# A nanobody interface with a Streptosporangiaceae class I SAM-dependent methyltransferase

Target methyltransferase: MSGLVIELGCGPGHHLAHLVEAHGITGVGVDIVTGQIERARTLYGYLPGITFVTSDATEFLREHREAYAVCYSVFGAVGLTPPDLLLSAISAALRPSGLLAFSVPHPSRRHRDNTLLLPSGDKVPIQRWEPAIPDWMTLLAASDLEVDEVRHLTGPDLADGPTTLLIVAHKP

Starting nanobody (VHH): QVQLVESGGGLVRTGGSLRLSCAASGSISSILEVKWYRQAPGLQREWIATIERYDGHYYASSVEGRFTGSRENEETVYLYLNNLEPEDTAVYYCEVFSYTDARFYWGQGTQVTVSS

Predicted complex (target, then binder):
């Protein structure tokens, strides 16, 4: 698939860089944490067709109508940003037939840790938005995104049940 | 419509200097970085510098201390090549991501030739 890919909450850029190197795609990585973008640029900025931007994901997407073929988030901005605002911005920024794929901690998971470990070693609390799966379906539909797949992934300990929710959707 | 043009290449002696430019046609107020690459005959393209609008400049170890980037204005970025060596002989390219268009652009390249 040709077209621009965006990762929302790209951290140090490992996932996006892999896609650029392995598949020859062009991509934008966005993260609100300046230190993560600085690390991503150091590690992967040399790759042609990749750029990393410090920004709020919703605000960044609002600048670009129908620009992206694929938008994805791996434990990234989806789930850490108010989902109604972010999903609306994603839908507007996707081209027709564009894809959204995201993974978040499973809302039914047994172990919850709403902290972020800073490079200093300190833990700080974070706000997560964890709608139940029917609420995700309602939110996606309200943003004109049609769900193609919902996966419930388990971790190494099957007795804990699912730990990751993966959703794939497209813009009609 | 946006086009990138590299210029400023040429033939210089070892130890010489050149100033390359990467210029956009039209106004591109949303360019936040310009990346420079070079490709010598028979070799893979090599990243050499990234010149960011508000952040720092980054250089490959092979050119650090000898090459310096600067912004002229919102449409033009320079790369100053100092203390040139024959190993710097290559076609030099710039790449930008335009936030206005949400697209990557490449120039056609400018030849730098360093004679002994």

The site on the target centres on a loop, G45 to G49, and neighbouring strands that carry T26 to V28, I50, T51 and V53. Helices contribute R41, which faces the nanobody's CDR2, and F60 and E63, which lie near CDR3. Nanobody framework residues Y37, W47 and W106 rest against the target's Y46 and P48. Numbering is sequential along each chain, not by an antibody scheme.

All structures here are generated by models, and all effects on binding are predicted from them rather than measured. Each round makes a substitution in the reference, the best design so far, and is compared with it.

## The central loop and adjoining strands

Round 1 makes F104P in CDR3, which is predicted to weaken binding greatly. The binder's F104 lies across the target's L4, T26, G27, G49, I50 and T51, and with proline the model cannot place the nanobody reliably. Proline offers far less surface and constrains the backbone, and either could be responsible.

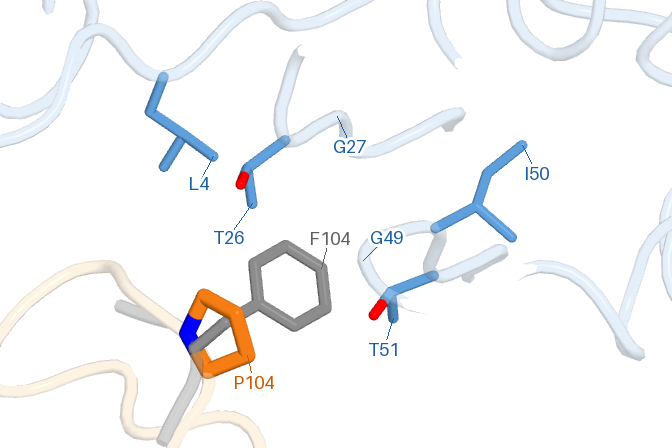
F104P beside target L4, T26, G27 and G49 to T51, with the old side chain gray, the new one orange and target residues blue. Dashes in these pictures mark polar contacts in a single prediction; the text follows the consensus of the predictions, so the two can differ.

In round 2, K35G in CDR1 makes the modelled interaction much weaker. The binder's lysine donates hydrogen bonds to the backbone of target G45, L47 and I50, an arrangement in which carbonyl oxygens can cradle a positive charge. Glycine has nothing to offer them, and no dependable complex emerges.

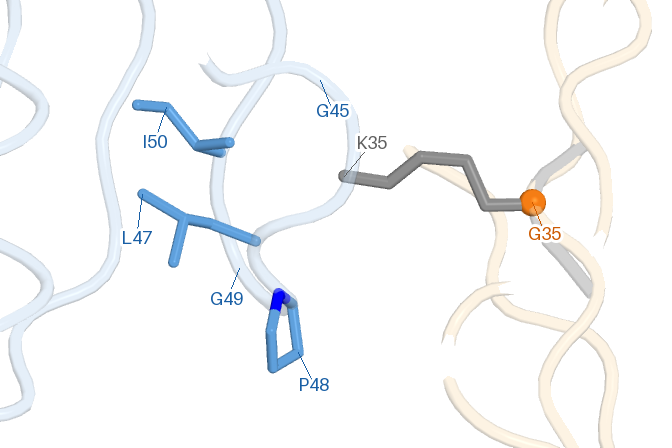
K35G, laid onto the earlier design's pose, near target G45, L47 and I50.

Round 3 tests F104Q, and predicted binding is sharply reduced. The nanobody's position again becomes uncertain. Glutamine is flexible and polar, and lacks proline's backbone constraint, so the loss of the broad ring over the target's L4 and nearby strands is the likely common cause.

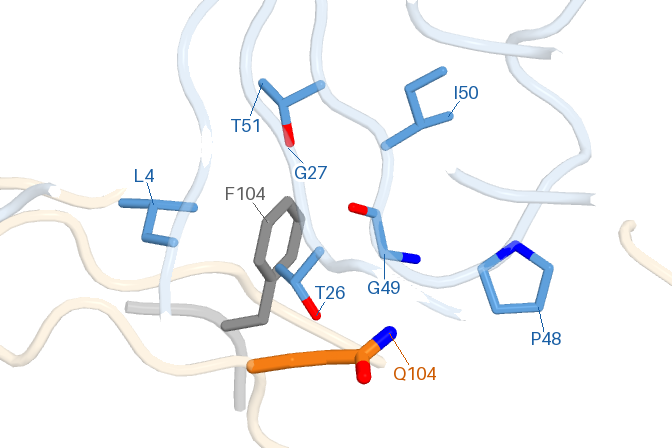
F104Q with target L4, T26, G27 and P48 to T51.

With F97H in CDR3, round 4 leaves predicted binding about unchanged. The binder's phenylalanine contacts target L4, V28 and T51, whereas histidine keeps only T51 and adds a hydrogen bond to it. Binder Y99 also trades target V53 and F60 for E63. Polar gains may offset nonpolar losses, and the reference keeps F97.

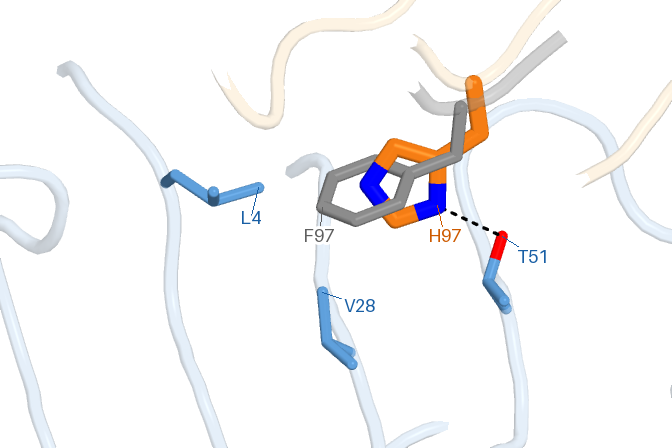
F97H next to target L4, V28 and T51.

The F97Y variant of round 5 is expected to be a weaker binder. Tyrosine stays against target V28 and T51 but loses L4, and its hydroxyl gains no hydrogen bond. Framework packing against target Y46 and P48 also thins. The longer side chain may fit less well, without the compensation that histidine finds.

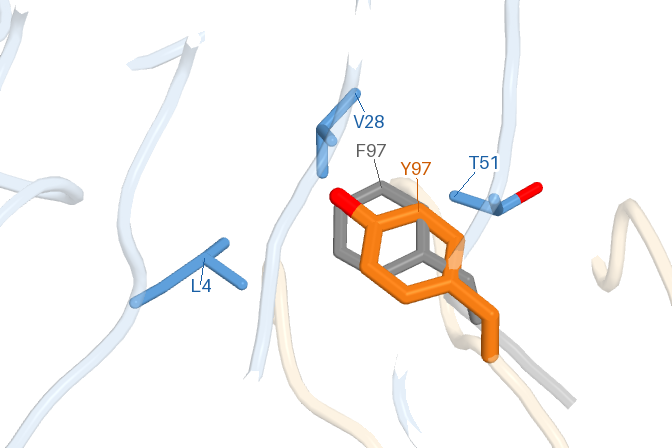
F97Y among target L4, V28 and T51.

Round 6 introduces F97D, and the modelled interaction gets far weaker. No trustworthy binding arrangement remains. Aspartate removes the ring and would bring a charge up to the target's nonpolar L4 and V28, probably a much greater cost than the polarity of histidine.

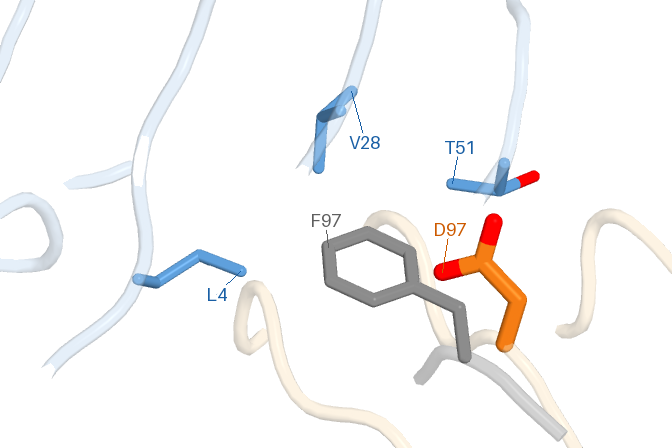
F97D, superimposed on the earlier design's pose, with target L4, V28 and T51.

## The flanking helices

D55S in CDR2, in round 7, is predicted to weaken binding. The binder's aspartate forms a salt bridge with target R41, while neutral serine only grazes it. The charge pairing appears to matter even with binder E52 serving the same arginine.

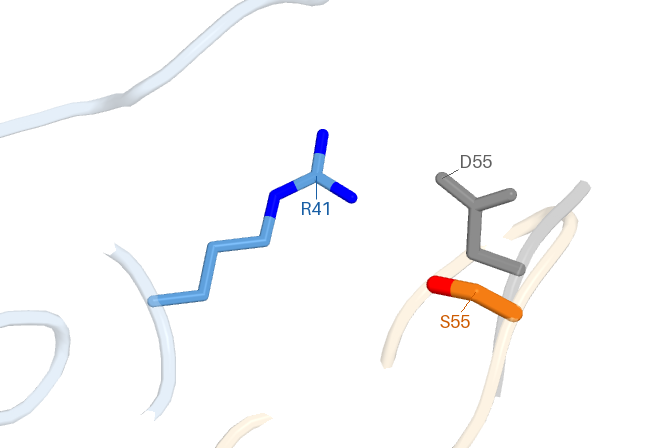
D55S facing target R41.

Round 8 makes Y99R in CDR3, and predicted binding is improved. Like tyrosine, arginine contacts target F60 and hydrogen-bonds through its backbone to H64. It gives up V53 but forms a salt bridge with E63. That pairing plausibly outweighs the lost packing, which also includes binder Y37 against target Y46 and binder F97 against target L4. Y99R becomes the reference.

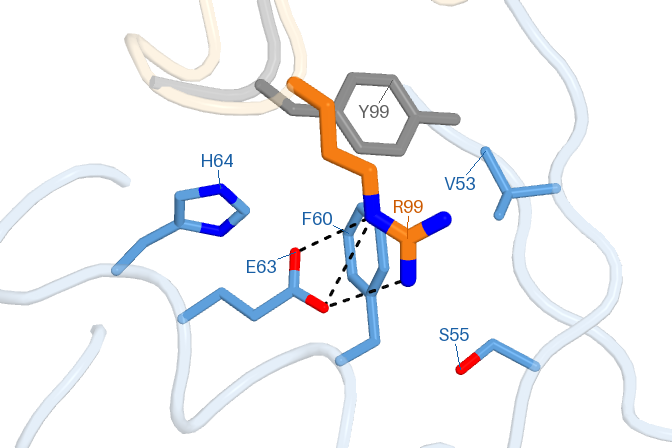
Y99R with target V53, S55, F60, E63 and H64.

## CDR1 and CDR2 at the rim

Predicted binding is essentially unchanged by L32V in CDR1, in round 9. The binder's leucine only brushes target V53, and the shorter valine has no lasting contact at all. That marginal packing seems to contribute little, and the substitution is not kept.

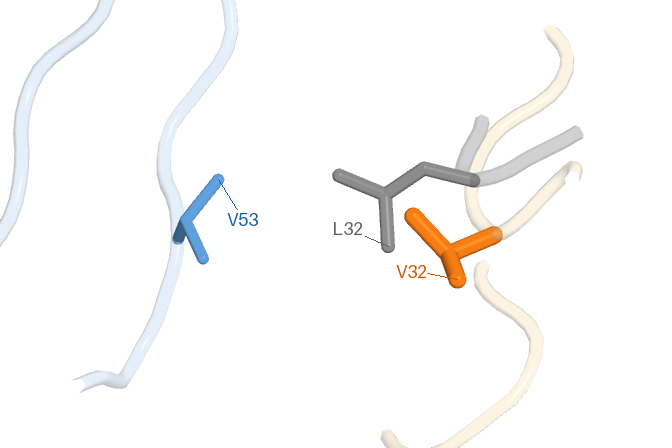
L32V near target V53.

Round 10 reverses a charge in CDR2 with R53E, and the modelled interaction gets weaker. Neither side chain consistently reaches the target, but binder D55 loses its salt bridge to target R41, and binder R99 loses target F60. The effect is presumably indirect, perhaps from placing another acid near the binder's E52 and D55.

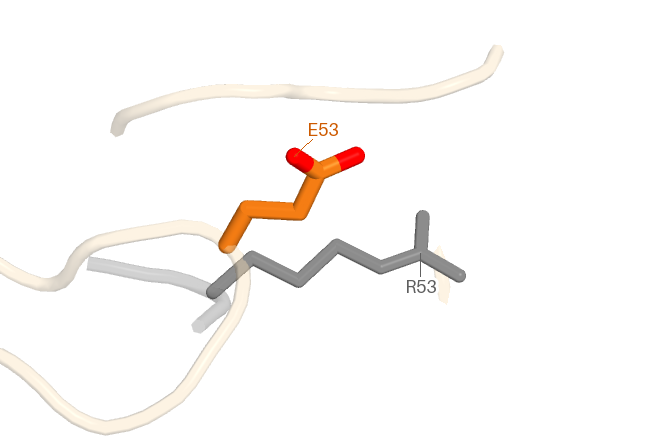
R53E, with no target residue close enough to be drawn.

## CDR3 over the central loop and strands

F104Y, in round 11, is expected to give a weaker binder. Tyrosine keeps much of phenylalanine's packing and adds hydrogen bonds to target T51 and to the backbone of G27, G49, I50 and T51. The contacts alone do not explain the decline, though burying a hydroxyl may cost more than those bonds repay. Keeping the ring does less harm than proline or glutamine.

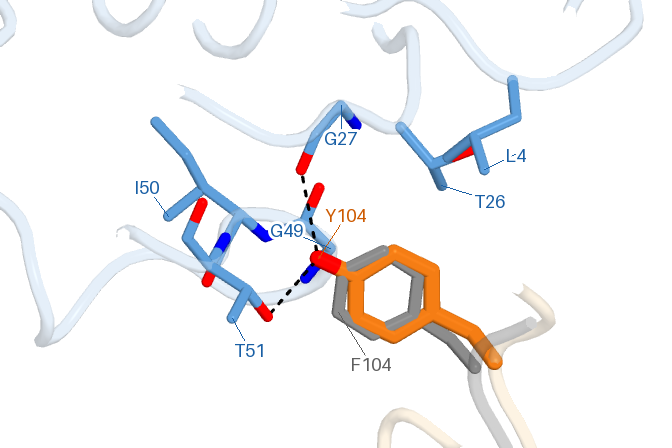
F104Y against target L4, T26, G27 and G49 to T51.

Round 12 tries E95G in CDR3, which is predicted to weaken binding severely. The binder's glutamate lies against target P48 and hydrogen-bonds to the backbone of G49. With glycine, the model finds no reliable way to seat the nanobody. Lost contacts probably contribute, and added backbone flexibility may too.

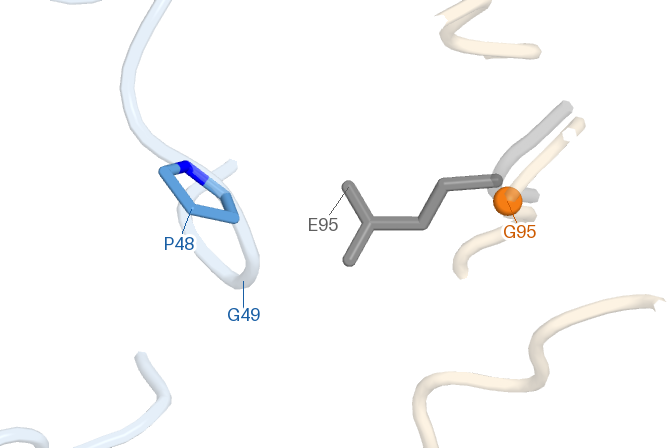
E95G beside target P48 and G49.

## The rim and the R41 helix

In round 13, L32D makes the modelled interaction much stronger. Aspartate loses leucine's faint contact with target V53 and makes no persistent contact of its own, so the contacts do not explain the gain. Valine loses the same contact without benefit, which points to charge, solvation or CDR1 shape rather than shortening alone. The reference now carries L32D/Y99R.

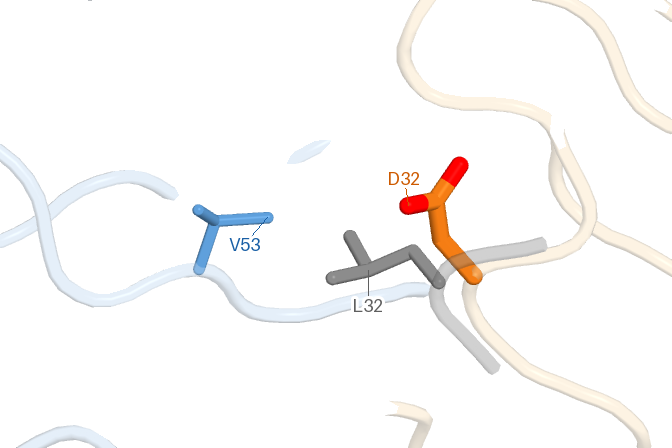
L32D near target V53.

Round 14 repeats R53E on this reference, and predicted binding is again reduced. The binder's position 53 still has no stable contact with the target, and this time the other contacts hold. The salt bridge lost in round 10 therefore cannot be the general explanation. An effect on CDR2 shape or overall charge remains possible.

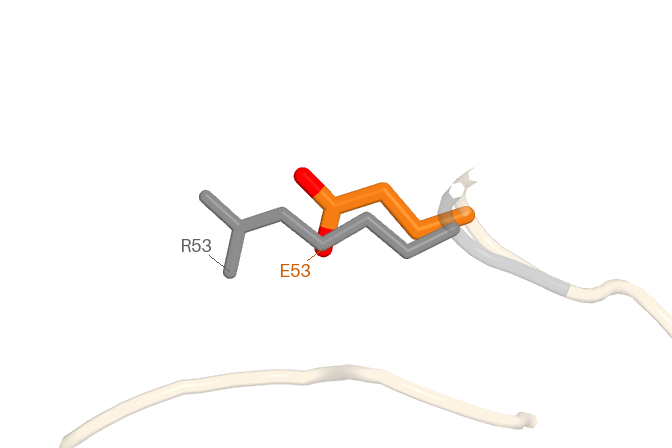
R53E in the L32D/Y99R design, with no target residue near enough to show.

E52D in CDR2, in round 15, is predicted to weaken binding. Glutamate lies along target R41 and forms a salt bridge with it, whereas aspartate, one carbon shorter, scarcely reaches it. Binder D55 also loses its salt bridge to R41, and binder Y58 loses its packing there. The charge is preserved, so reach appears to hold this cluster together.

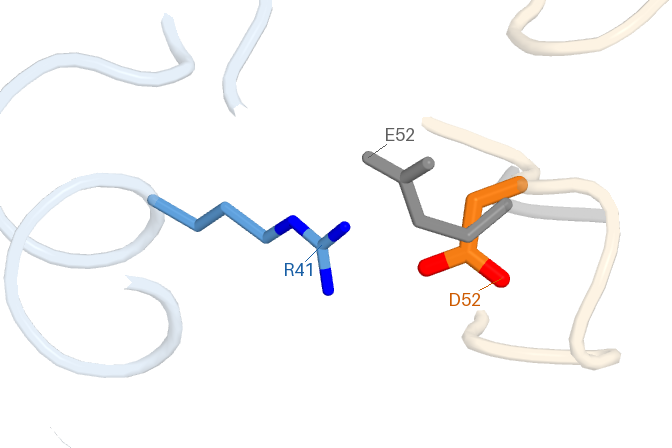
E52D facing target R41.

Round 16 places G56K in CDR2, with no appreciable change in predicted binding. Neither glycine nor lysine engages the target steadily. Binder Y58, F97 and F104 pick up contacts with target T42, L4 and G27 respectively, but these bring no clear benefit, and the reference stays as it is.

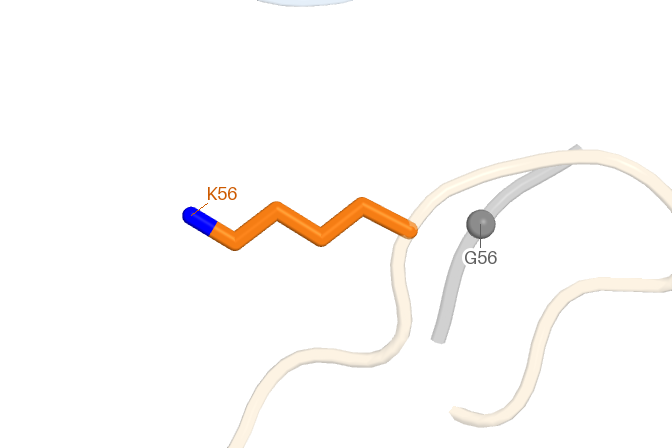
G56K, with no target residue within drawing range.

## The overall interface

The best design is L32D/Y99R. It has a confidently modelled interface and is expected to be a much stronger binder than the starting nanobody.

Its sequence: QVQLVESGGGLVRTGGSLRLSCAASGSISSIDEVKWYRQAPGLQREWIATIERYDGHYYASSVEGRFTGSRENEETVYLYLNNLEPEDTAVYYCEVFSRTDARFYWGQGTQVTVSS

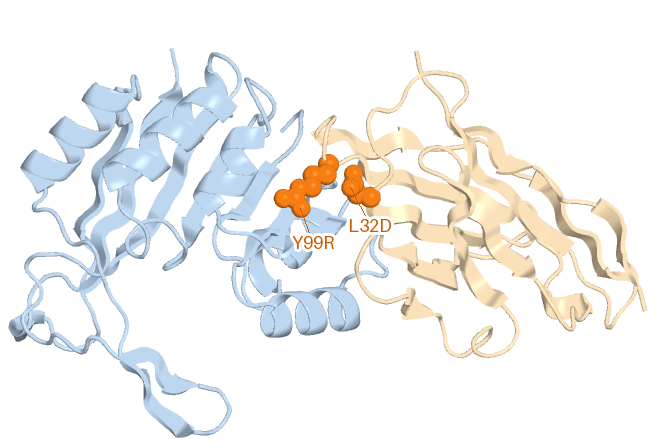
The whole final complex, target pale blue and binder pale orange, with the side chains changed by L32D/Y99R as orange spheres.

At the centre of the site, the predictions favor binder side chains that satisfy the target loop's backbone: K35 for G45, L47 and I50, and E95 for G49. Over the target's strands they favor phenylalanine at binder position 104 and a compact ring at 97, where phenylalanine and histidine fare alike. The framework contacts with target Y46 and P48 and the hydrogen bond from binder E33 to target T51 persist, but their importance is untested.

On the flanks, the predictions favor complementary charges with enough reach: binder E52 and D55 for target R41, and binder R99 for target E63. They also favor aspartate at binder position 32 and arginine over glutamate at 53, although no direct contact accounts for either. Binder position 56 tolerates lysine.

The predictions argue most strongly against glycine at binder positions 35 or 95, proline or glutamine at 104, and aspartate at 97. They also disfavor tyrosine at 97 or 104, even where it adds hydrogen bonds, and shortening or neutralizing the acids that hold the target's R41.